Scientist: Which surface of the target does this minibinder cover?

Colleague: The target is a YezG family immunity protein from Veillonella. The binder covers a helical face and pairs its fourth strand with an exposed target strand alongside. The structures are computed and every outcome is inferred from them, with nothing measured.

Scientist: Here is the target sequence: VLAKNYTAIDKAFKLKHKSLESELEKHYNKVAKSIYKLTPLNWHHAKLHFDMNIDNPSVELLVYKTEDDSYITKYVENNDEEPAIISEVMYDLKNEILAMIETFKFYNQNPFSGLVYTLTFNGEVSLELTYGDK

And the 93-residue starting binder: MSSPPYSLTEEELERMIREAEERFGARVEVERDGKELVVIYHFPDGGTLIIYYEIDDEGRLVITRVIFRNLKSLIRFFELMAFLEEFEEERRQ

Structure prediction before any mutation:
Amino acid sequence: VLAKNYTAIDKAFKLKHKSLESELEKHYNKVAKSIYKLTPLNWHHAKLHFDMNIDNPSVELLVYKTEDDSYITKYVENNDEEPAIISEVMYDLKNEILAMIETFKFYNQNPFSGLVYTLTFNGEVSLELTYGDK
Amino acid sequence: MSSPPYSLTEEELERMIREAEERFGARVEVERDGKELVVIYHFPDGGTLIIYYEIDDEGRLVITRVIFRNLKSLIRFFELMAFLEEFEEERRQ
């Protein structure tokens, strides 16, 4: 009985996995679209930093002109001197990462406590997930 | 402790590595530096998955960071974690 159930469990997991990939692709694309609203004409890559704490998740976006680590622009929440459009984009970015966390939970994946999403001018994405306290 | 850590035994890591090798054709490197362990999965399609562990006082491997460049590598990570959870639950019966 248990041996036969392993095959059925494996098949169901693979079907669920295709849906998870589709949902994560939607998250990836929405994050990229929002970042592009804030990048200048001459940029190399942008890093979105998300940090979860119990009651106060936060985001910041760093935009880089070259491959080195010298950023040219930093967007944060809570900066009253930013134009309203920047605050709207930062809010969208935070909510999309929170939605990604809910997608992880829905598919029984442990949610991350931190994330760095890196978008390069040519459309390439890389992701670093952090787990643990904070 | 308040929340349970996302952790593995050494046996679970060995099974995870074997599963990655058998299912995904991965070539796997393991690097240890004191209480830190890094496992690097190289997939045939050129993707990589890097998992960082902190080794706790009881010798368990607690995942602290996961790095990847493409969505497929993240899905493979999820498949490996689900593999461990389902097989360990079945064994405990």

What does I75N+E79L+E85H do, in the binder's second helix?

Colleague: Predicted affinity decreases. I75 lies against target H17, L20 and E21, whereas asparagine keeps only E21, with a hydrogen bond. L79 still meets target F13 and H17 but loses glutamate's hydrogen bond to H17. Position 85 makes no lasting contact either way. Either loss could be responsible.

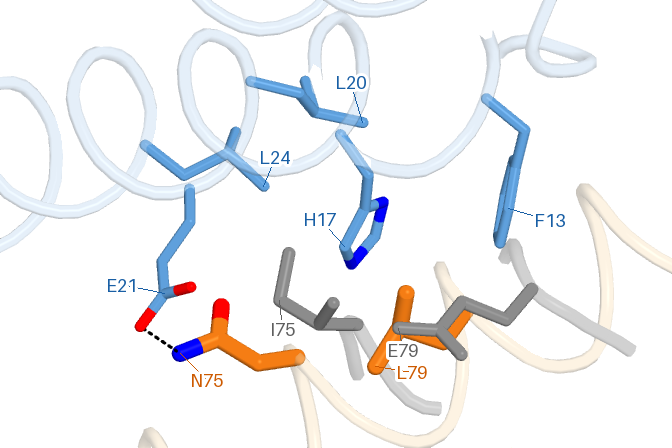
I75N+E79L near target H17, L20 and E21, with old side chains gray, new ones orange and target residues blue. Throughout, dashed lines are the polar contacts of just the one model drawn; the description keeps to bonds found in a majority of the models.

Scientist: And F68V, in the pairing strand?

Colleague: Predicted affinity increases greatly, making this the running best. Valine keeps the backbone hydrogen bond and side-chain contact with target L127 but gives up L129. Binder I63 now reaches target Y131, and binder L74 reaches target L24. Valine suits strands, and its smaller size may let the surfaces settle together.

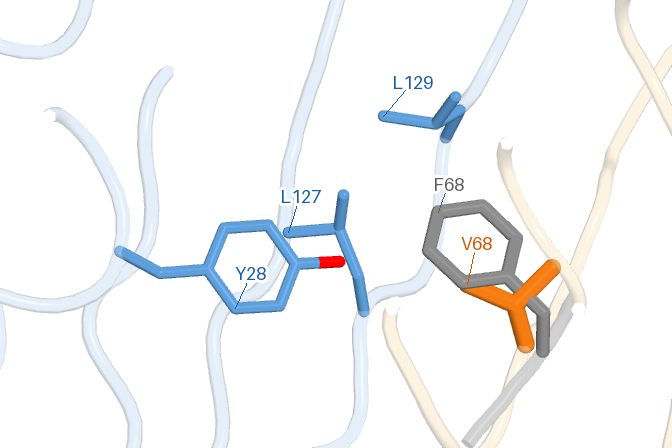
F68V with target Y28, L127 and L129.

Scientist: What about I75K+F78L, in the second helix?

Colleague: That variant decreases predicted affinity. K75 keeps target E21 but leaves H17 and L20, while L78 trades target F104 for L24. Reduced hydrophobic coverage is a plausible cause, though the mutations can't be separated.

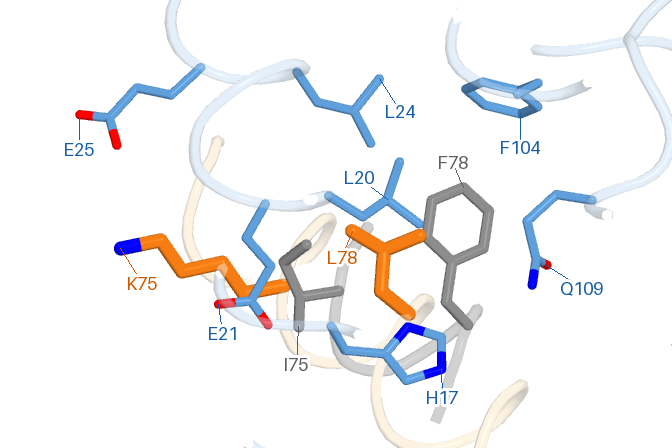
F78L+I75K among target H17, L20, E21, L24 and F104.

Scientist: How does L71A+E79W fare, along the same helix?

Colleague: There is a decrease in predicted affinity. Leucine spans target E21, L24, E25 and Y28, which alanine hardly reaches. W79 keeps target F13 and exchanges H17 for a hydrogen bond to D10. The space left at 71 may matter, but so may the bulky tryptophan.

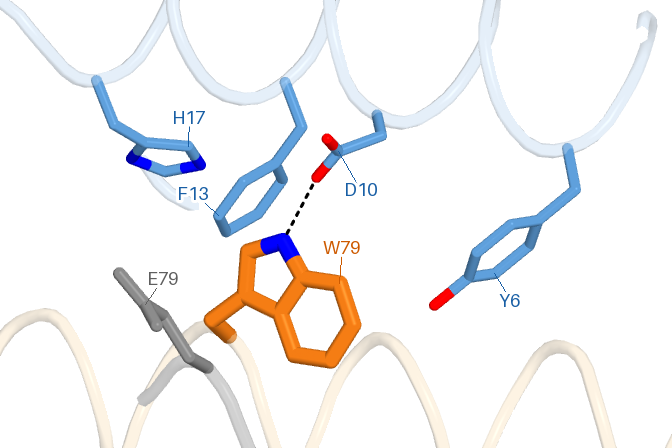
E79W with target D10, F13 and H17.

Scientist: Then V66I+E79Y+A82G, across strand and helix?

Colleague: Predicted affinity is about the same, so the F68V design stays. I66 retains its backbone bond to target L129 and adds side-chain contact there. Y79 remains against target F13 and H17, while G82 nearly loses F13. Small gains and losses may cancel.

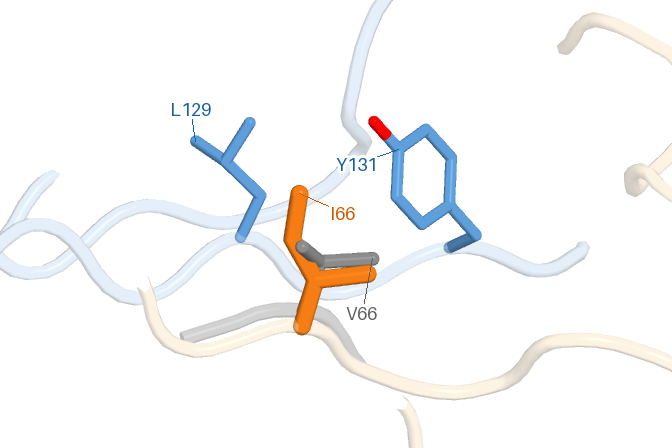
V66I beside target L129 and Y131.

Scientist: What happens with T64S+L71Y?

Colleague: Little changes in predicted affinity. Strand position 64 bonds to target Y131 through the backbone, which serine does too. In the helix, tyrosine covers target E21, L24, E25 and Y28 as leucine does, suggesting room for a ring.

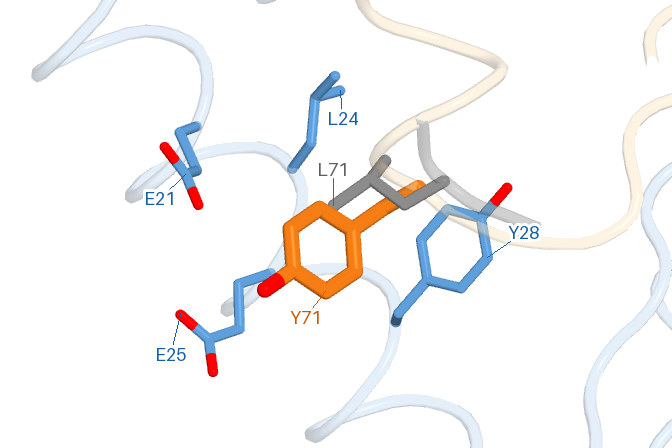
L71Y against target E21, L24, E25 and Y28.

Scientist: And T64Q+L74F+I75M, in the same strand and helix?

Colleague: Predicted affinity decreases sharply. Q64 preserves the backbone bond, and M75 has the same partners as isoleucine. L74 touches target L24 and Y28; phenylalanine also reaches F104, L127 and L129. Meanwhile binder L71 loses target Y28, and binder Y6 loses target Y131. The ring may wedge the surfaces apart, though it isn't tested alone.

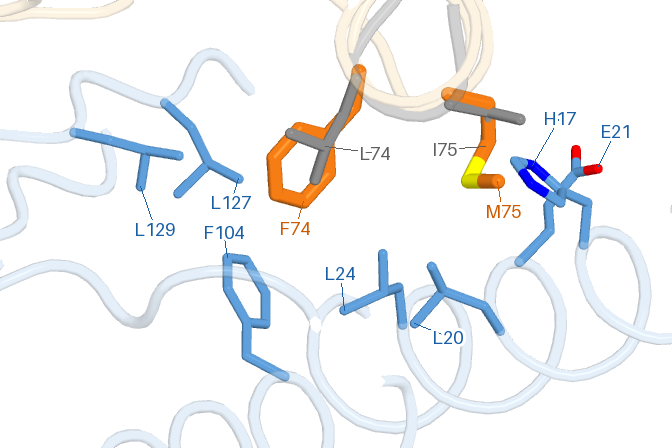
L74F+I75M near target L20, L24, F104, L127 and L129.

Scientist: What comes of I67M+K72Y+F78H?

Colleague: A large decrease in predicted affinity. Strand residue 67 still touches target E128. In the helix, Y72 forfeits lysine's salt bridge to target E21, and H78 leaves target F104 while hydrogen bonding to Q109. Both the lost charge pair and a polar ring in a hydrophobic patch could contribute.

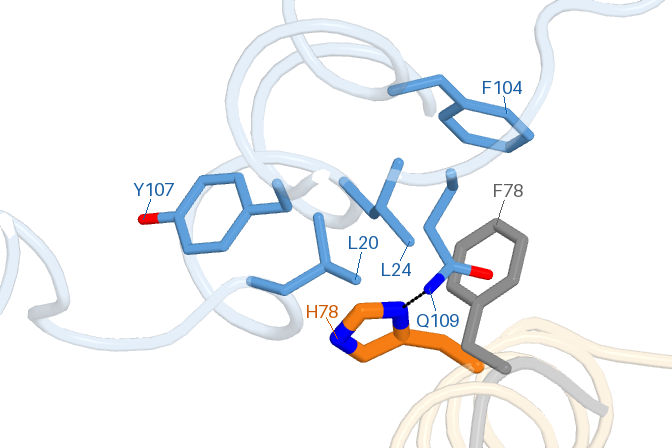
F78H with target L20, F104 and Q109.

Scientist: How about L71V alone?

Colleague: Predicted affinity holds about level. Valine still meets target E21, L24, E25 and Y28. Some neighbouring contacts slip, including binder L74 with target L24, but the shorter side chain seems sufficient.

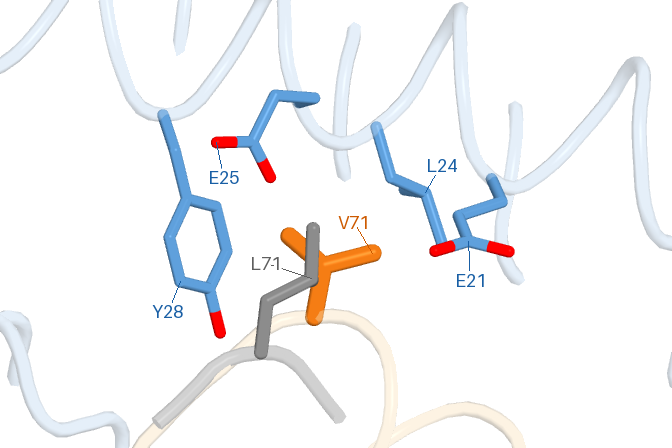
L71V facing target E21, L24, E25 and Y28.

Scientist: What does E19F+R23L+E79K do, across the first and second helices?

Colleague: It increases predicted affinity and becomes the running best. E19 has no stable partner, whereas phenylalanine lies against target Y6 and I9. R23 only grazes target F13, while leucine meets D10. K79 keeps target F13, gives up H17 and forms a salt bridge with D10. New hydrophobic contact and complementary charge may both help.

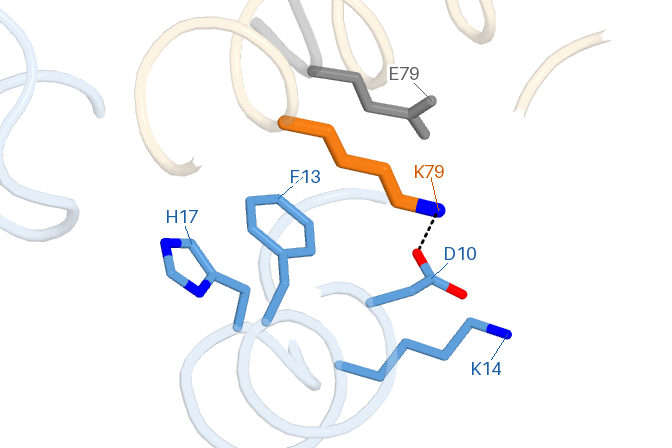
E79K near target D10, F13, K14 and H17.

Scientist: And Y6Q+I67V+V68P, in the binder's opening loop and pairing strand?

Colleague: Predicted affinity is essentially unchanged. Q6 loses tyrosine's hydrogen bond to target Q109 and contact with Y131, and only brushes N110. V67 keeps target E128. Proline, lacking an amide hydrogen, loses the backbone bond to target L127 but still touches it. The contacts don't explain why these losses are tolerated.

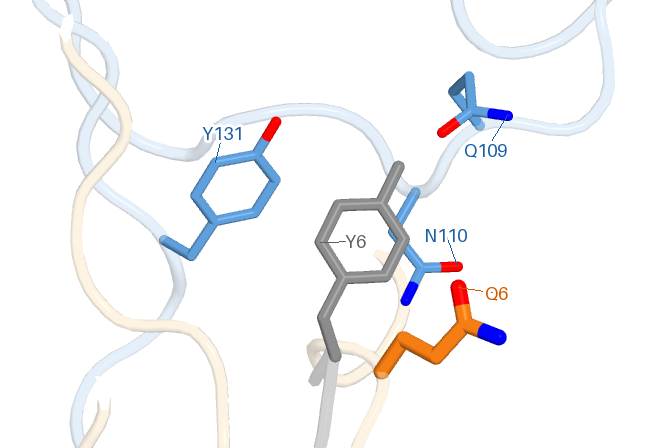
Y6Q with target Q109, N110 and Y131.

Scientist: What about F19E+V68F+E86R?

Colleague: Here predicted affinity decreases steeply. E19 abandons target Y6 and I9, and neighbouring binder E22 and L23 lose their contacts. F68 again reaches target L129, while R86, late in the second helix, gains target I9. The result fits the earlier preference for valine at 68, probably compounded by the first helix's losses.

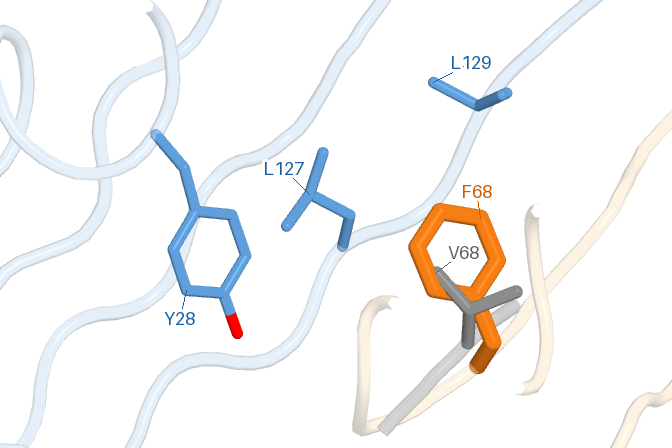
V68F beside target Y28, L127 and L129.

Scientist: How does the second helix take L74M+I75H+F78A?

Colleague: The decrease in predicted affinity is large. In the running best, F78 nestles among target F13, L20, L24, F104, Y107 and Q109; alanine retains only F13. H75 loses target L20, and M74 shifts from target L24 toward F104, L127 and L129. Together they probably hollow out the hydrophobic centre.

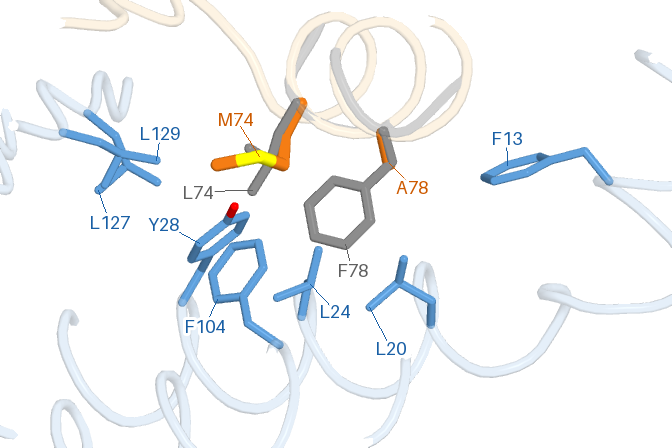
L74M+F78A among target F13, L20, L24, F104 and L127.

Scientist: And L74I+F78L?

Colleague: Predicted affinity decreases with this pair. I74 exchanges target L24 for F104 and L127. L78 keeps target F13, L20 and F104 and gains N108, but loses L24, Y107 and Q109. Both remain hydrophobic, so shape seems to matter too.

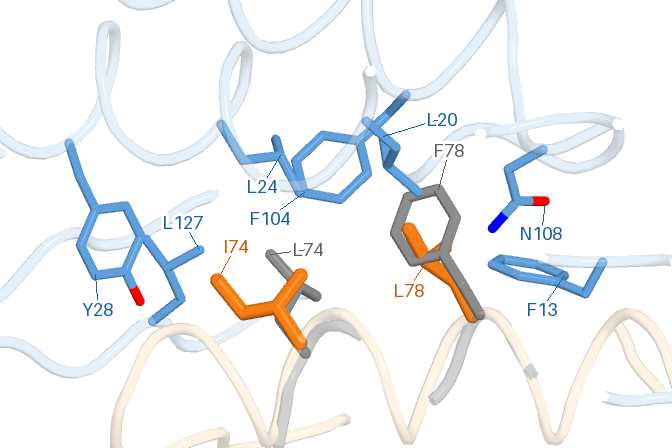
F78L+L74I with target L24, F104, N108 and L127.

Scientist: What follows from F19E+V66I?

Colleague: A decrease in predicted affinity. I66 preserves valine's contacts with target L129 and Y131. E19 again loses target Y6 and I9, and binder E22 and L23 disengage. Since V66I appears in an earlier neutral variant, losing F19 is the likelier cause.

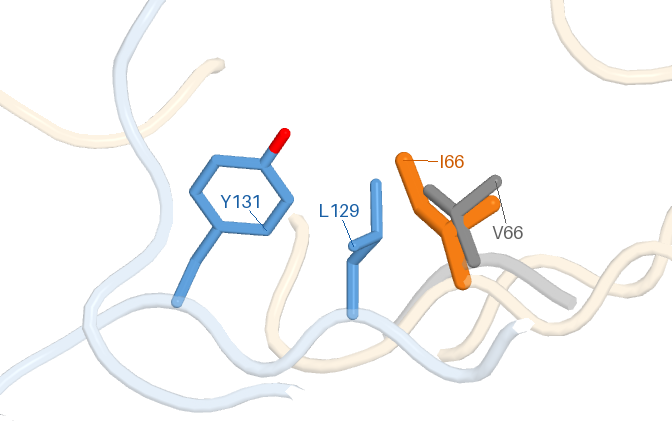
V66I next to target L129 and Y131.

Scientist: What about I67V alone, in the pairing strand?

Colleague: It leaves predicted affinity about where it is. Both branched side chains rest against target E128, so isoleucine's extra carbon appears dispensable.

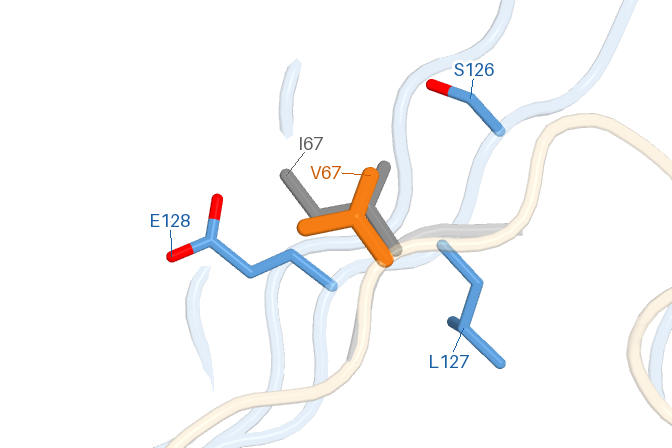
I67V with target S126, L127 and E128.

Scientist: And P5F+L71K+A82G, in the opening loop and second helix?

Colleague: No clear change in predicted affinity results. P5 only skims target N110, and phenylalanine finds no lasting partner. K71 loses target L24 but keeps Y28 and forms a salt bridge with E25, which may compensate. G82 lets go of target F13.

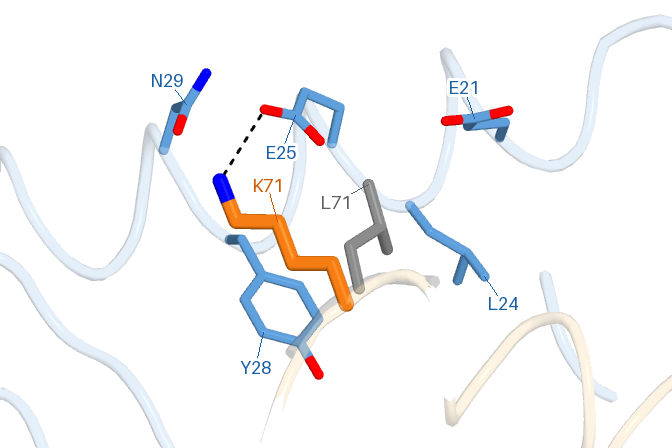
L71K near target L24, E25 and Y28.

Scientist: What does N70S+A82F do?

Colleague: Predicted affinity increases, giving a new running best. Position 70, in the loop before the second helix, hardly touches target Y28 and V125 with either residue. A82 meets only target F13, whereas phenylalanine spreads across I9, A12, F13, K16 and H17. Covering that helical surface is the likely benefit, although N70S could contribute.

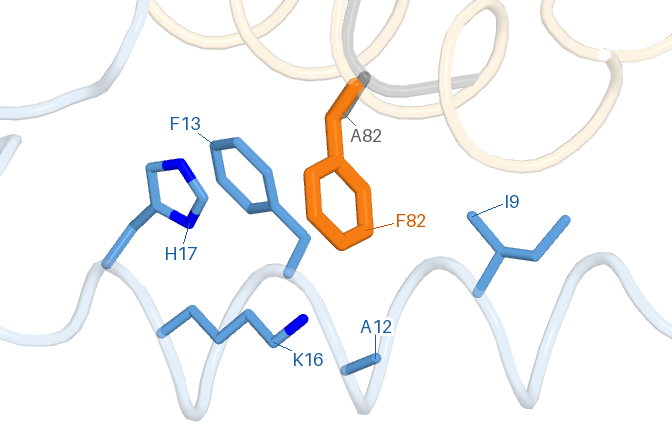
A82F against target I9, A12, F13, K16 and H17.

Scientist: How does F78V+E86W fare, in the second helix?

Colleague: Predicted affinity stays about level, so the running best stands. V78 keeps target F13, L20 and Q109 but loses L24, F104 and Y107. W86 adds target A12 to glutamate's contact with I9, and binder L74 picks up target F104. These gains, or the presence of F82, may offset the smaller side chain.

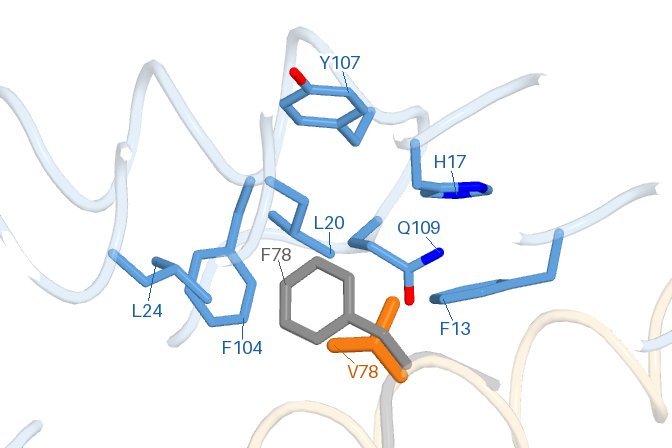
F78V among target F13, L20, F104, Y107 and Q109.

Scientist: Which design is best overall?

Colleague: The one carrying F68V, E19F+R23L+E79K and N70S+A82F. Its predicted affinity is far above the start's, and its interface is modelled with confidence.

Its sequence is: MSSPPYSLTEEELERMIRFAEELFGARVEVERDGKELVVIYHFPDGGTLIIYYEIDDEGRLVITRVIVRSLKSLIRFFKLMFFLEEFEEERRQ

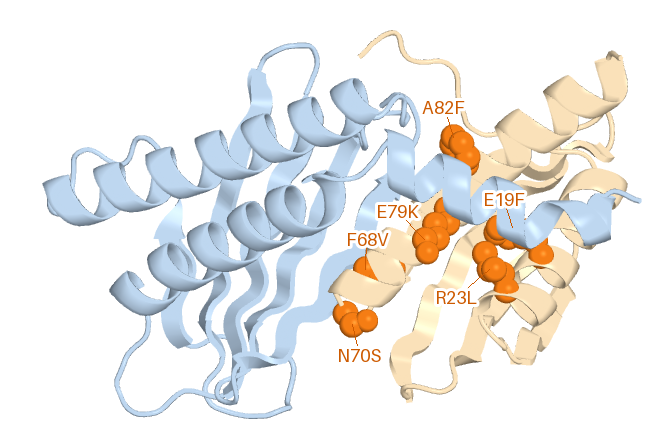
The whole final complex, with the target pale blue, the binder pale orange and side chains that differ from the start as orange spheres.

Scientist: So what does this target want from a binder?

Colleague: The predictions favor a paired strand beside broad hydrophobic coverage of the target's helices. Binder positions 64, 66 and 68 make backbone bonds to target Y131, L129 and L127. Valine is strongly preferred to phenylalanine at 68, the only improvement isolated by a single mutation.

In the second helix, they favor L74 against target L24 and Y28, I75 against L20, and F78 in the patch around F104. Every variant replacing binder 74 or 75 decreases predicted affinity, though always with other mutations. So do those replacing 78, except the valine variant. Binder 71 is more forgiving, with valine, tyrosine and lysine all appearing in neutral variants.

Toward the target's first helix, the favored combination is binder F19 over target Y6 and I9, binder F82 over target I9 through H17, and binder L23 and K79 beside target D10, with lysine supplying the opposite charge.

The predictions argue against a bulky ring at binder 68 or 74, polar residues at 75, glutamate at 19, and probably alanine at 71 or 78. Added contacts alone do not assure an increase in predicted affinity, and are most promising where they cover open target surface without displacing their neighbours.